The surface this minibinder covers is a patchwork of helices and loops, with a row of positively charged side chains, a polar stretch of serines beside a glutamate, and a few leucines. It belongs to a DNA-binding MarR family transcriptional regulator from Bacteroidota.

Target: MKEKQKTIQDIRAFNRYYTRLLGLLDDHLLDSTYSLSEVRVLYEINAQQPVSASEVIAAMGIDKGYLSRVLKQFEKDKLIAKQVSGEDARVTLISLTPKGALLFNELNAASEEQITTLINKLSKEERQQLVDHMQSIKNLLGGDR

The 63-residue binder meets it with two helices, and begins as: MTRKQRFFARRRAERRARIRELEARLRRLERSGGGNDEEIDAIEAEIRELDRQNEEDQILQAL

Modelled complex:
């Protein structure tokens, strides 16, 4: 009981530190154009395109209604194009337009720059240690249990 | 359910109810034809802001 409570407190303290470190609630990452979740959807489309909405939902575990609204906005902004699947006419496949790809590249470069700033003062060995610890977190919390 | 969990659950439910109301209004306006573009844009913007606030709450709940 006391051990479990201490663990919970430590994880929550890490969450407060890490969200601040990454600026996840700062306006710099949520500049007036797109939200964090909208950017995550864009990244998922880039990684899997041509991709169906069902495949995006499965990969991200996000609400279907929410995804539908994000895709509508992306189509209105000309960031994505939809095509009927040649294999199954009931399936619509999503891909980035050239404008969507340009936006993805700009956001990806900004993200790489942020990470570079965070790790810049670390040695090669410390960078590897950081990655190993993050992988351990994924293994402990993200497994098929 | 804890007090923190009830607080965030209530906010999420309220925003989702508002989104459903706005979506129903949006469907009606889209069926009625032209002349409603500004109202449609305003409704879509409000829905998008409600979605953004729900995302922010998800992060805050983890803290």
């Amino acid at each position: 009981m006391k051990e479990k409570q201490k663990t919970i407190q430590d994880i929550r303290a890490f969450n407060r530190y890490y969200t601040r470190l990454l600026g996840l609630l700062d306006d710099h990452l949520l500049d007036s154009t797109y939200s964090l979740s909208e950017v995550r959807v864009l990244y998922e489309i880039n990684a899997q395109q041509p991709v169906s909405a069902s495949e995006v939902i499965a990969a991200m575990g996000i609400d279907k209604g929410y995804l539908s609204r994000v895709l509508k906005q992306f189509e209105k902004d000309k960031l994505i194009a939809k095509q009927v699947s040649g294999e199954d006419a009931r399936v619509t496949l999503i891909s980035l337009t050239p404008k969507g790809a340009l936006l993805f590249n700009e956001l990806n470069a900004a993200s790489e720059e942020q990470i570079t700033t965070l790790i810049n003062k670390l040695s090669k060995e410390e960078r590897q240690q950081l990655v190993d610890h993050m992988q351990s977190i994924k293994n402990l919390l993200g497994g098929d249990r | 359910m804890t007090r923190k969990q009830r607080f965030f659950a209530r906010r999420r439910a309220e925003r989702r109810a508002r989104i459903r109301e706005l979506e129903a209004r949006l469907r009606r306006l889209e069926r009625s034809g032209g002349g409603n573009d500004e109202e449609i844009d305003a409704i879509e913007a409000e829905i998008r802001e409600l979605d953004r606030q729900n995302e922010e709450d998800q992060i805050l709940q983890a803290l």

Nothing here has been measured: every structure and outcome comes from a model that predicts structures.

Problem: What does E23L/E56R do? Binder E23, in helix 1, forms a salt bridge with target R69, while E56, in helix 2, grazes target L25.

Solution: The variant is a far poorer predicted binder, which the model cannot place with confidence. Losing the charge pair may be responsible, but the two substitutions are not separated. The starting design stays.

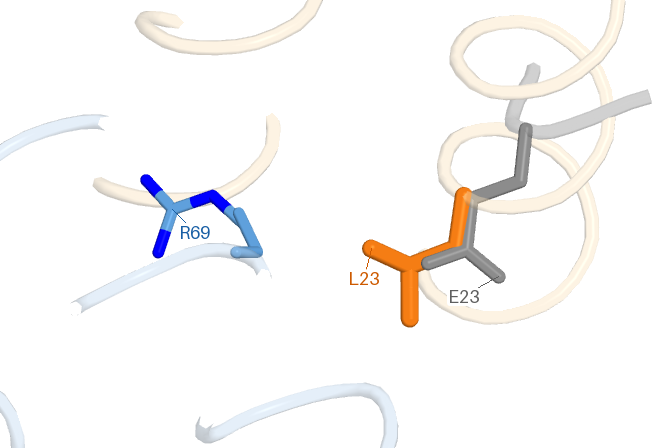
E23L beside target R69, with the old side chain gray, the new one orange and the target blue. Only one of the repeated predictions is pictured each time, with dashes for its possible hydrogen bonds; the text goes by what most predictions agree on, which may be fewer bonds.

Problem: In binder helix 2, R52 brushes target L30 and S35, and L60 brushes target L25. How does R52L/L60V fare?

Solution: It makes a poorer predicted binder and is dropped. L52 rests on target S35, V60 has no lasting contact, and binder R48 leaves target Q73. A greasy leucine may suit the polar surroundings of position 52 badly, though V60 could also contribute.

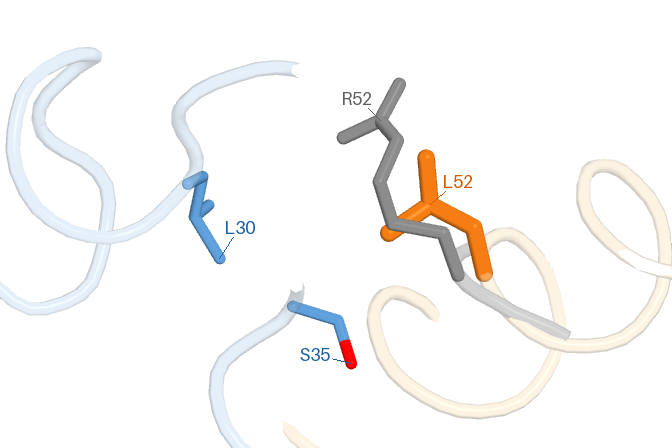
R52L with target L30 and S35.

Problem: Binder K4, in helix 1, sits near the like charge of target R12, and E44, in helix 2, pairs with target K72 and K76. What follows from K4R/E44M?

Solution: The result is a better predicted binder and becomes the best design so far. R4 still faces a like charge, while M44 trades the salt bridges for packing against target K72. Methionine may suit the lysine's hydrocarbon stem, although either substitution could supply the gain.

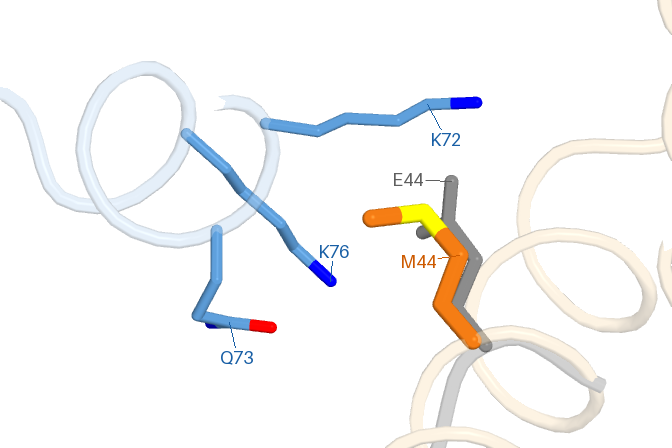
E44M with target K72, Q73 and K76.

Problem: Binder R48, midway along helix 2, hydrogen-bonds to the target's T33 backbone, forms a salt bridge with its E38 and leans on its Q73. What happens with R48Q?

Solution: This is a much poorer predicted binder and is set aside. Q48 holds no steady contact, and although binder I47 gains target R69, binder E30, D41 and M44 lose their contacts with target K72 and K76. In this design, arginine's reach seems to steady the wider interface.

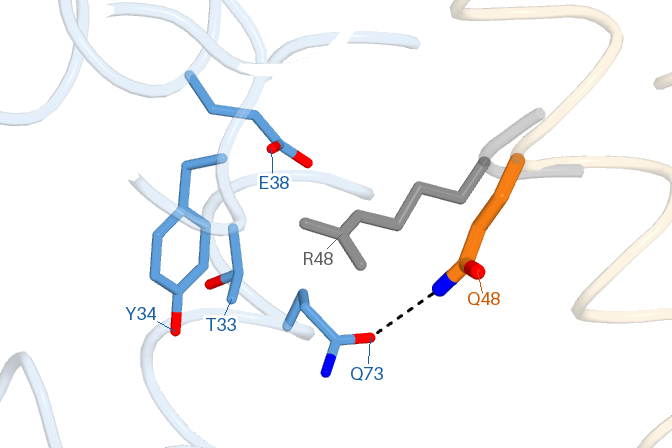
R48Q with target T33, Y34, E38 and Q73.

Problem: L26, in binder helix 1, only skims target K72. What does L26Q bring?

Solution: Predicted binding is about the same, so leucine stays. Q26 skims the same lysine, while binder E30 and M44 lose their contacts with it, suggesting that those are dispensable here.

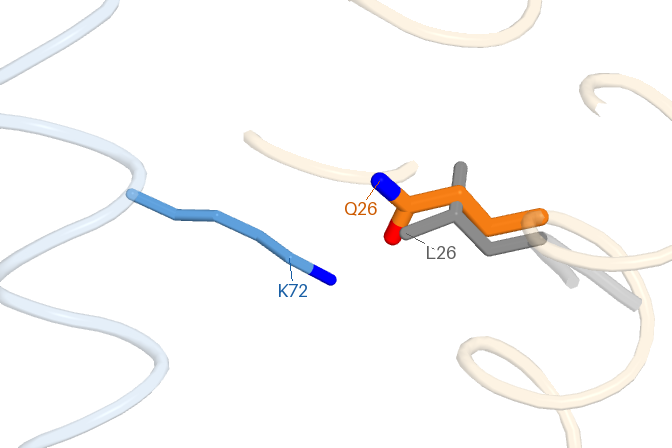
L26Q beside target K72.

Problem: The binder's R16, in helix 1, has no consistent target contact. What is the effect of R16M?

Solution: A better predicted binder emerges, and M16 joins the best design so far. It only just reaches target R69, so contacts explain little. Removing a positive charge near that arginine may ease repulsion.

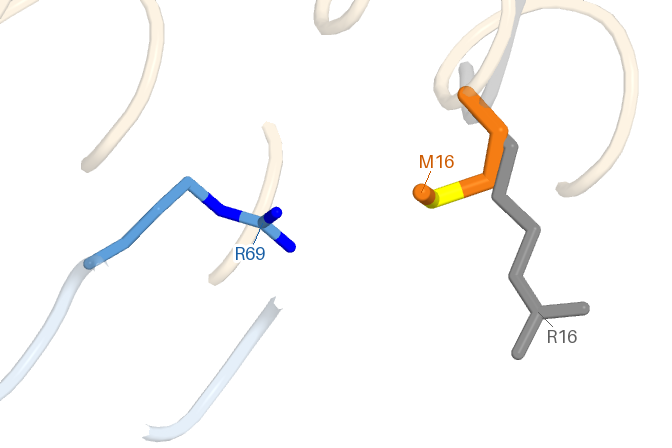
R16M near target R69.

Problem: Early in binder helix 2, D41 forms a salt bridge with target K76. How does D41T compare?

Solution: It is neither a better nor a poorer predicted binder, and D41 is kept. Threonine lies against the same lysine, perhaps making up for the lost charge pair.

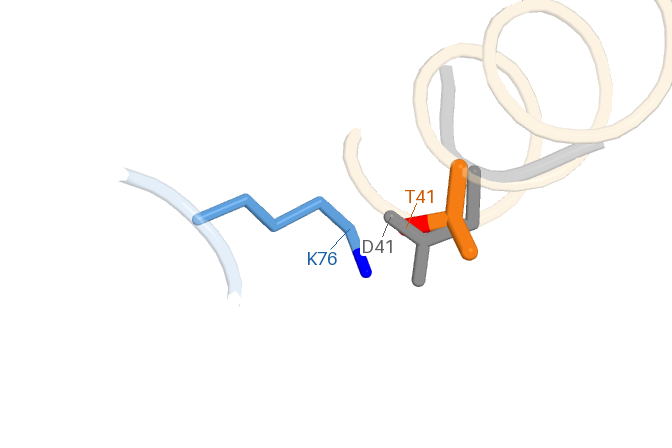
D41T beside target K76.

Problem: Binder M44 now lies against target K72 and K76, and R48 engages target T33, Y34, E38 and Q73. What does M44E/R48Q do?

Solution: The pair gives a far poorer predicted binder and is discarded. E44 forms a salt bridge with target K72, and Q48 makes just a hydrogen bond to target Q73. Binder I19 and E55 also lose packing on target R69 and L36, respectively. Given its earlier effect alone, R48Q probably accounts for much of the loss.

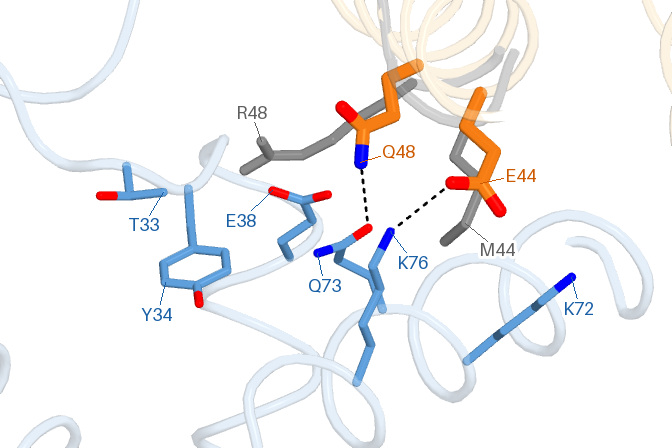
M44E/R48Q with target T33, Y34, E38, K72, Q73 and K76.

Problem: What about I19V/R48N? It shortens binder I19, which rests on target R69 from helix 1, and R48, which reaches target T33, Y34, E38 and Q73.

Solution: This variant is a much poorer predicted binder, has no reliable placement and is not kept. Asparagine is probably too short to stand in for arginine, though trimming I19 may add to the cost.

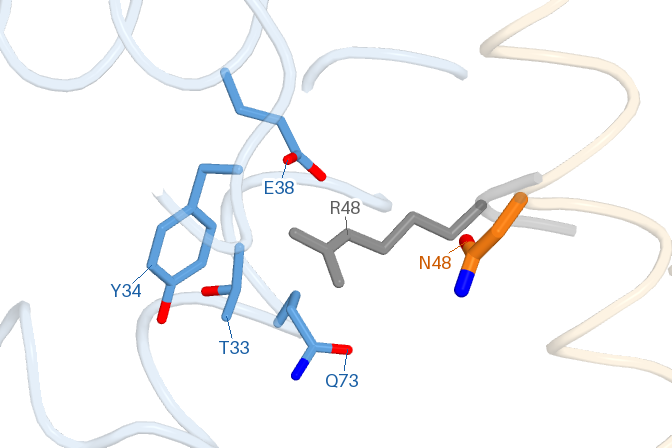
R48N with target T33, Y34, E38 and Q73.

Problem: Binder R52 currently has no steady contact, and E56 grazes target L25. What comes of R52H/E56R?

Solution: It yields a better predicted binder, now the best design so far. H52 nestles against target S35 and E38 and hydrogen-bonds to the latter, while R56 hydrogen-bonds to the backbone of target L25. Binder D41 and M44 gain packing on target K76 and Q73, respectively. The new bonds plausibly secure helix 2, but neither substitution can be credited alone. E56R's presence here also points toward E23L as the trouble in the first trial.

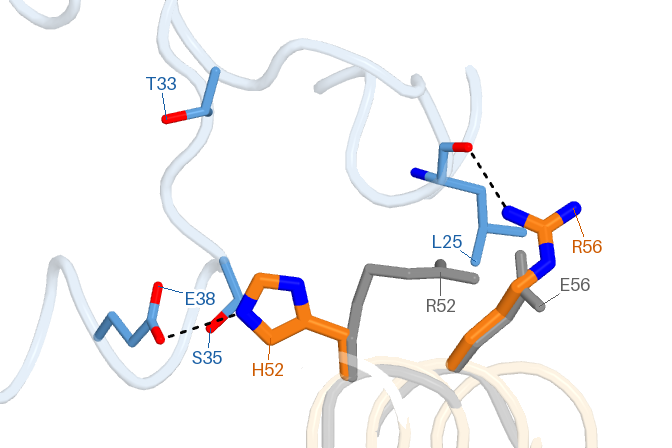
R52H/E56R with target L25, T33, S35 and E38.

Problem: Binder L26 now sits against target K72, and R48 still contacts target T33, E38 and Q73. How does L26F/R48L turn out?

Solution: The model finds a far poorer predicted binder with no trustworthy pose, so neither substitution is retained. Leucine cannot make arginine's polar bonds, a likely cause, though phenylalanine's bulk may also matter.

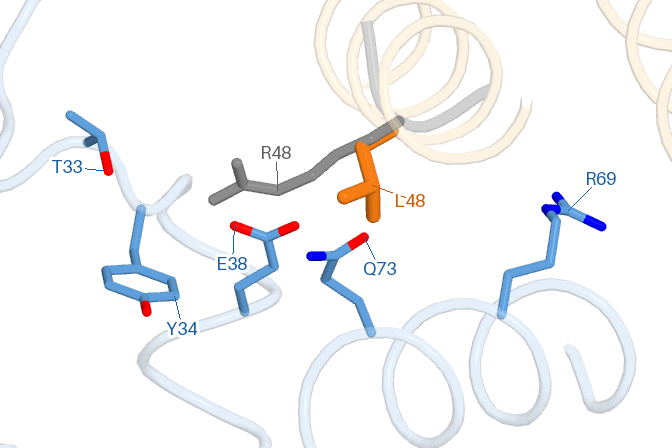
R48L laid onto the earlier design's pose, with target T33, Y34, E38, R69 and Q73.

Problem: With H52 and R56 in the binder, what does R48Q do to a position that touches target T33, E38 and Q73?

Solution: This time predicted binding hardly changes, and R48 stays. Q48 hydrogen-bonds to target E38 and rests on target Q73, while binder R56 loses its backbone bond. Perhaps H52 holds the helix close enough for glutamine to reach, which would explain why the same substitution is so costly in an earlier design.

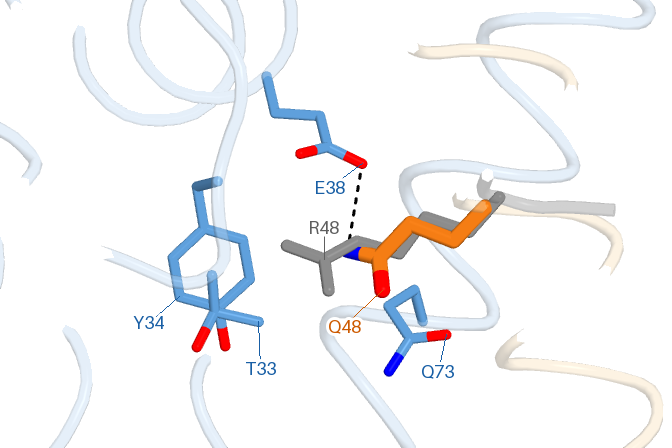
R48Q among target T33, Y34, E38 and Q73.

Problem: Binder E21 and S32, both in helix 1, make no regular contact with the target. What does E21Q/S32A change?

Solution: It is an equally good predicted binder, or nearly so, and is not adopted. Binder R56 gains packing on target L25, but neither new side chain engages the target, which probably explains the indifference.

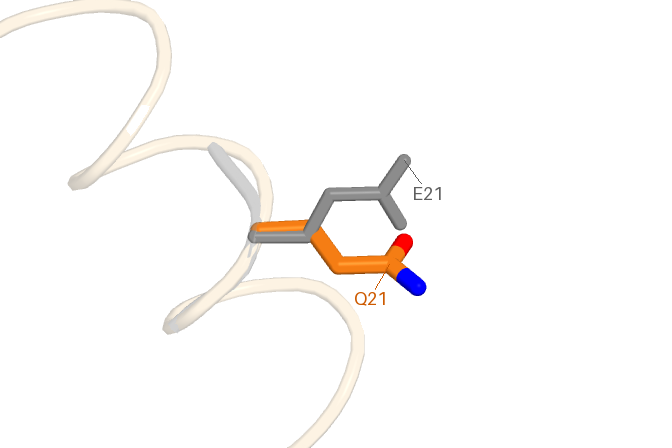
E21Q, with no target residue near enough to draw.

Problem: D51, in binder helix 2, lies against target Y66 and forms a salt bridge with target R69. What is the result of D51A?

Solution: Alanine makes a much poorer predicted binder that cannot be confidently positioned, so D51 remains. This lone substitution suggests that the aspartate's charge pairing, packing or both anchor the interface.

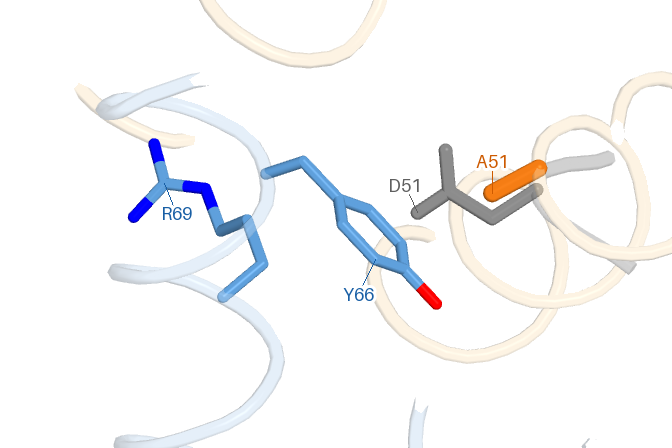
D51A with target Y66 and R69.

Problem: How does T2S/R48Q fare? Binder T2, in the opening loop, has no stable contact, while R48 meets target T33, E38 and Q73.

Solution: As a predicted binder it is roughly level with the best design so far, which stands. S2 stays unengaged, Q48 again bonds to target E38 and touches target Q73, and binder R56 again loses its backbone bond. T2S appears to add nothing.

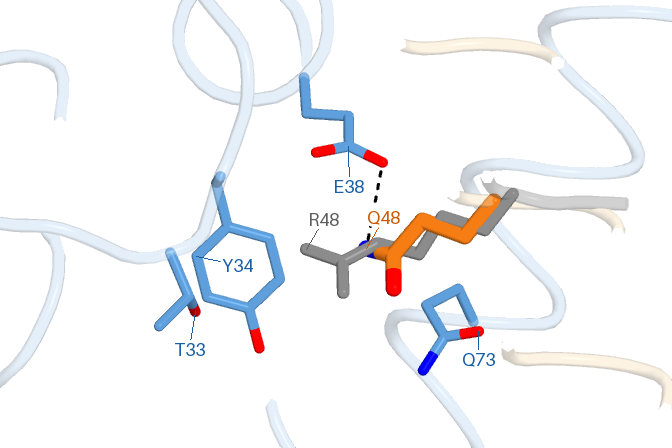
R48Q alongside target T33, Y34, E38 and Q73.

Problem: What if R48Y puts an aromatic ring where the binder's arginine meets target T33, E38 and Q73?

Solution: The design becomes a far poorer predicted binder, and arginine is retained. Y48 hydrogen-bonds to the target's T33 backbone and E38 and packs against the latter, but the salt bridge and Q73 contact disappear. Binder L26, D41 and M44 lose packing on target K72, K76 and Q73, respectively. The rigid ring may make its own bonds at the expense of the neighboring fit.

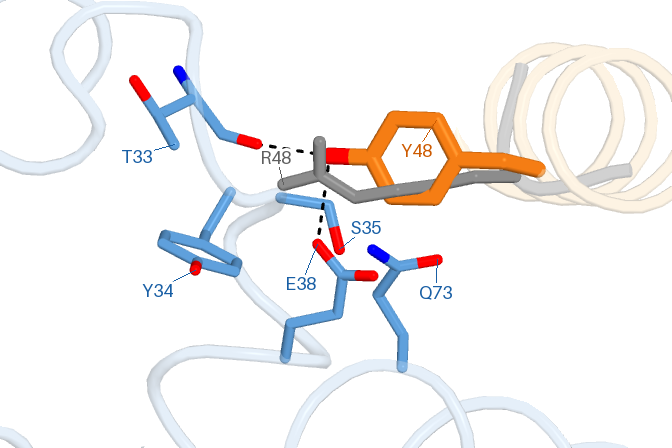
R48Y with target T33, Y34, S35, E38 and Q73.

Problem: Binder H52 rests on target S35 and E38, hydrogen-bonding to the glutamate. Where does H52K lead?

Solution: It gives a comparable predicted binder, and histidine stays. K52 keeps the contact with target S35 and hydrogen-bonds to the target's T33 backbone, apparently exchanging one polar link for another.

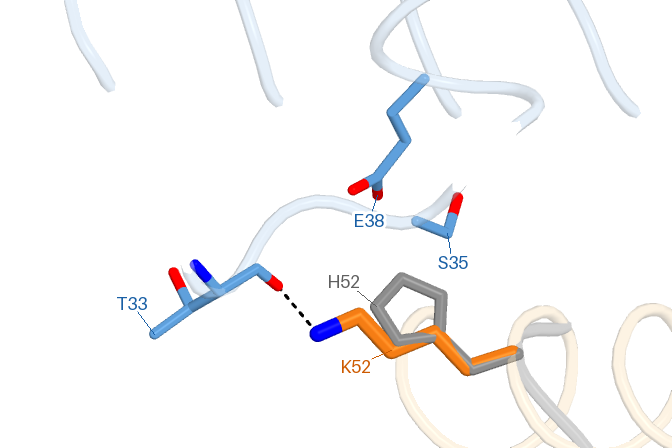
H52K with target T33, S35 and E38.

The best design overall carries K4R/R16M/E44M/R52H/E56R. It is a far better predicted binder than the start, with a confidently modelled interface.

Final design: MTRRQRFFARRRAERMARIRELEARLRRLERSGGGNDEEIDAIMAEIRELDHQNERDQILQAL

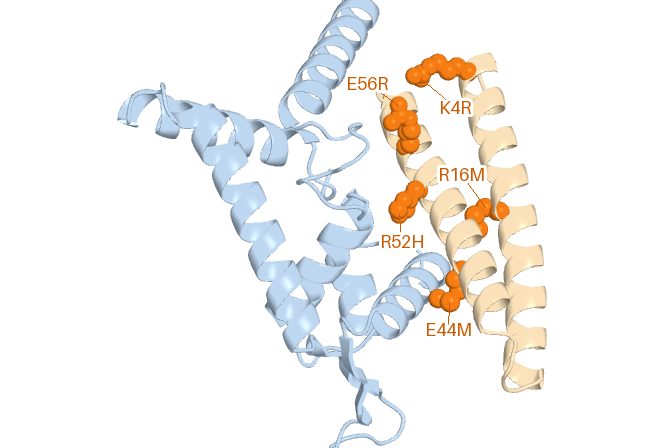
The whole final complex, with the target pale blue, the binder pale orange and side chains that differ from the start as orange spheres.

The predictions favor a binder whose second helix meets the target's polar stretch with hydrogen-bonding side chains. At binder position 48, arginine is the dependable choice, and glutamine is tolerated only once H52 and R56 are present. Tyrosine there is best avoided, as probably are leucine and asparagine. Position 52 accepts histidine or lysine alongside R56. Further along, binder E55 bonds to target S35, L36 and S37, I59 covers target L25, and A62 and L63 make backbone hydrogen bonds to target R12, N15 and R16, though no trial varies these binder positions.

Around target R69, the predictions favor aspartate at binder position 51, probably glutamate at 23, and methionine over arginine at 16. Target K72 and K76 seem less demanding, accepting packing from methionine at binder position 44 or threonine at 41 in place of salt bridges.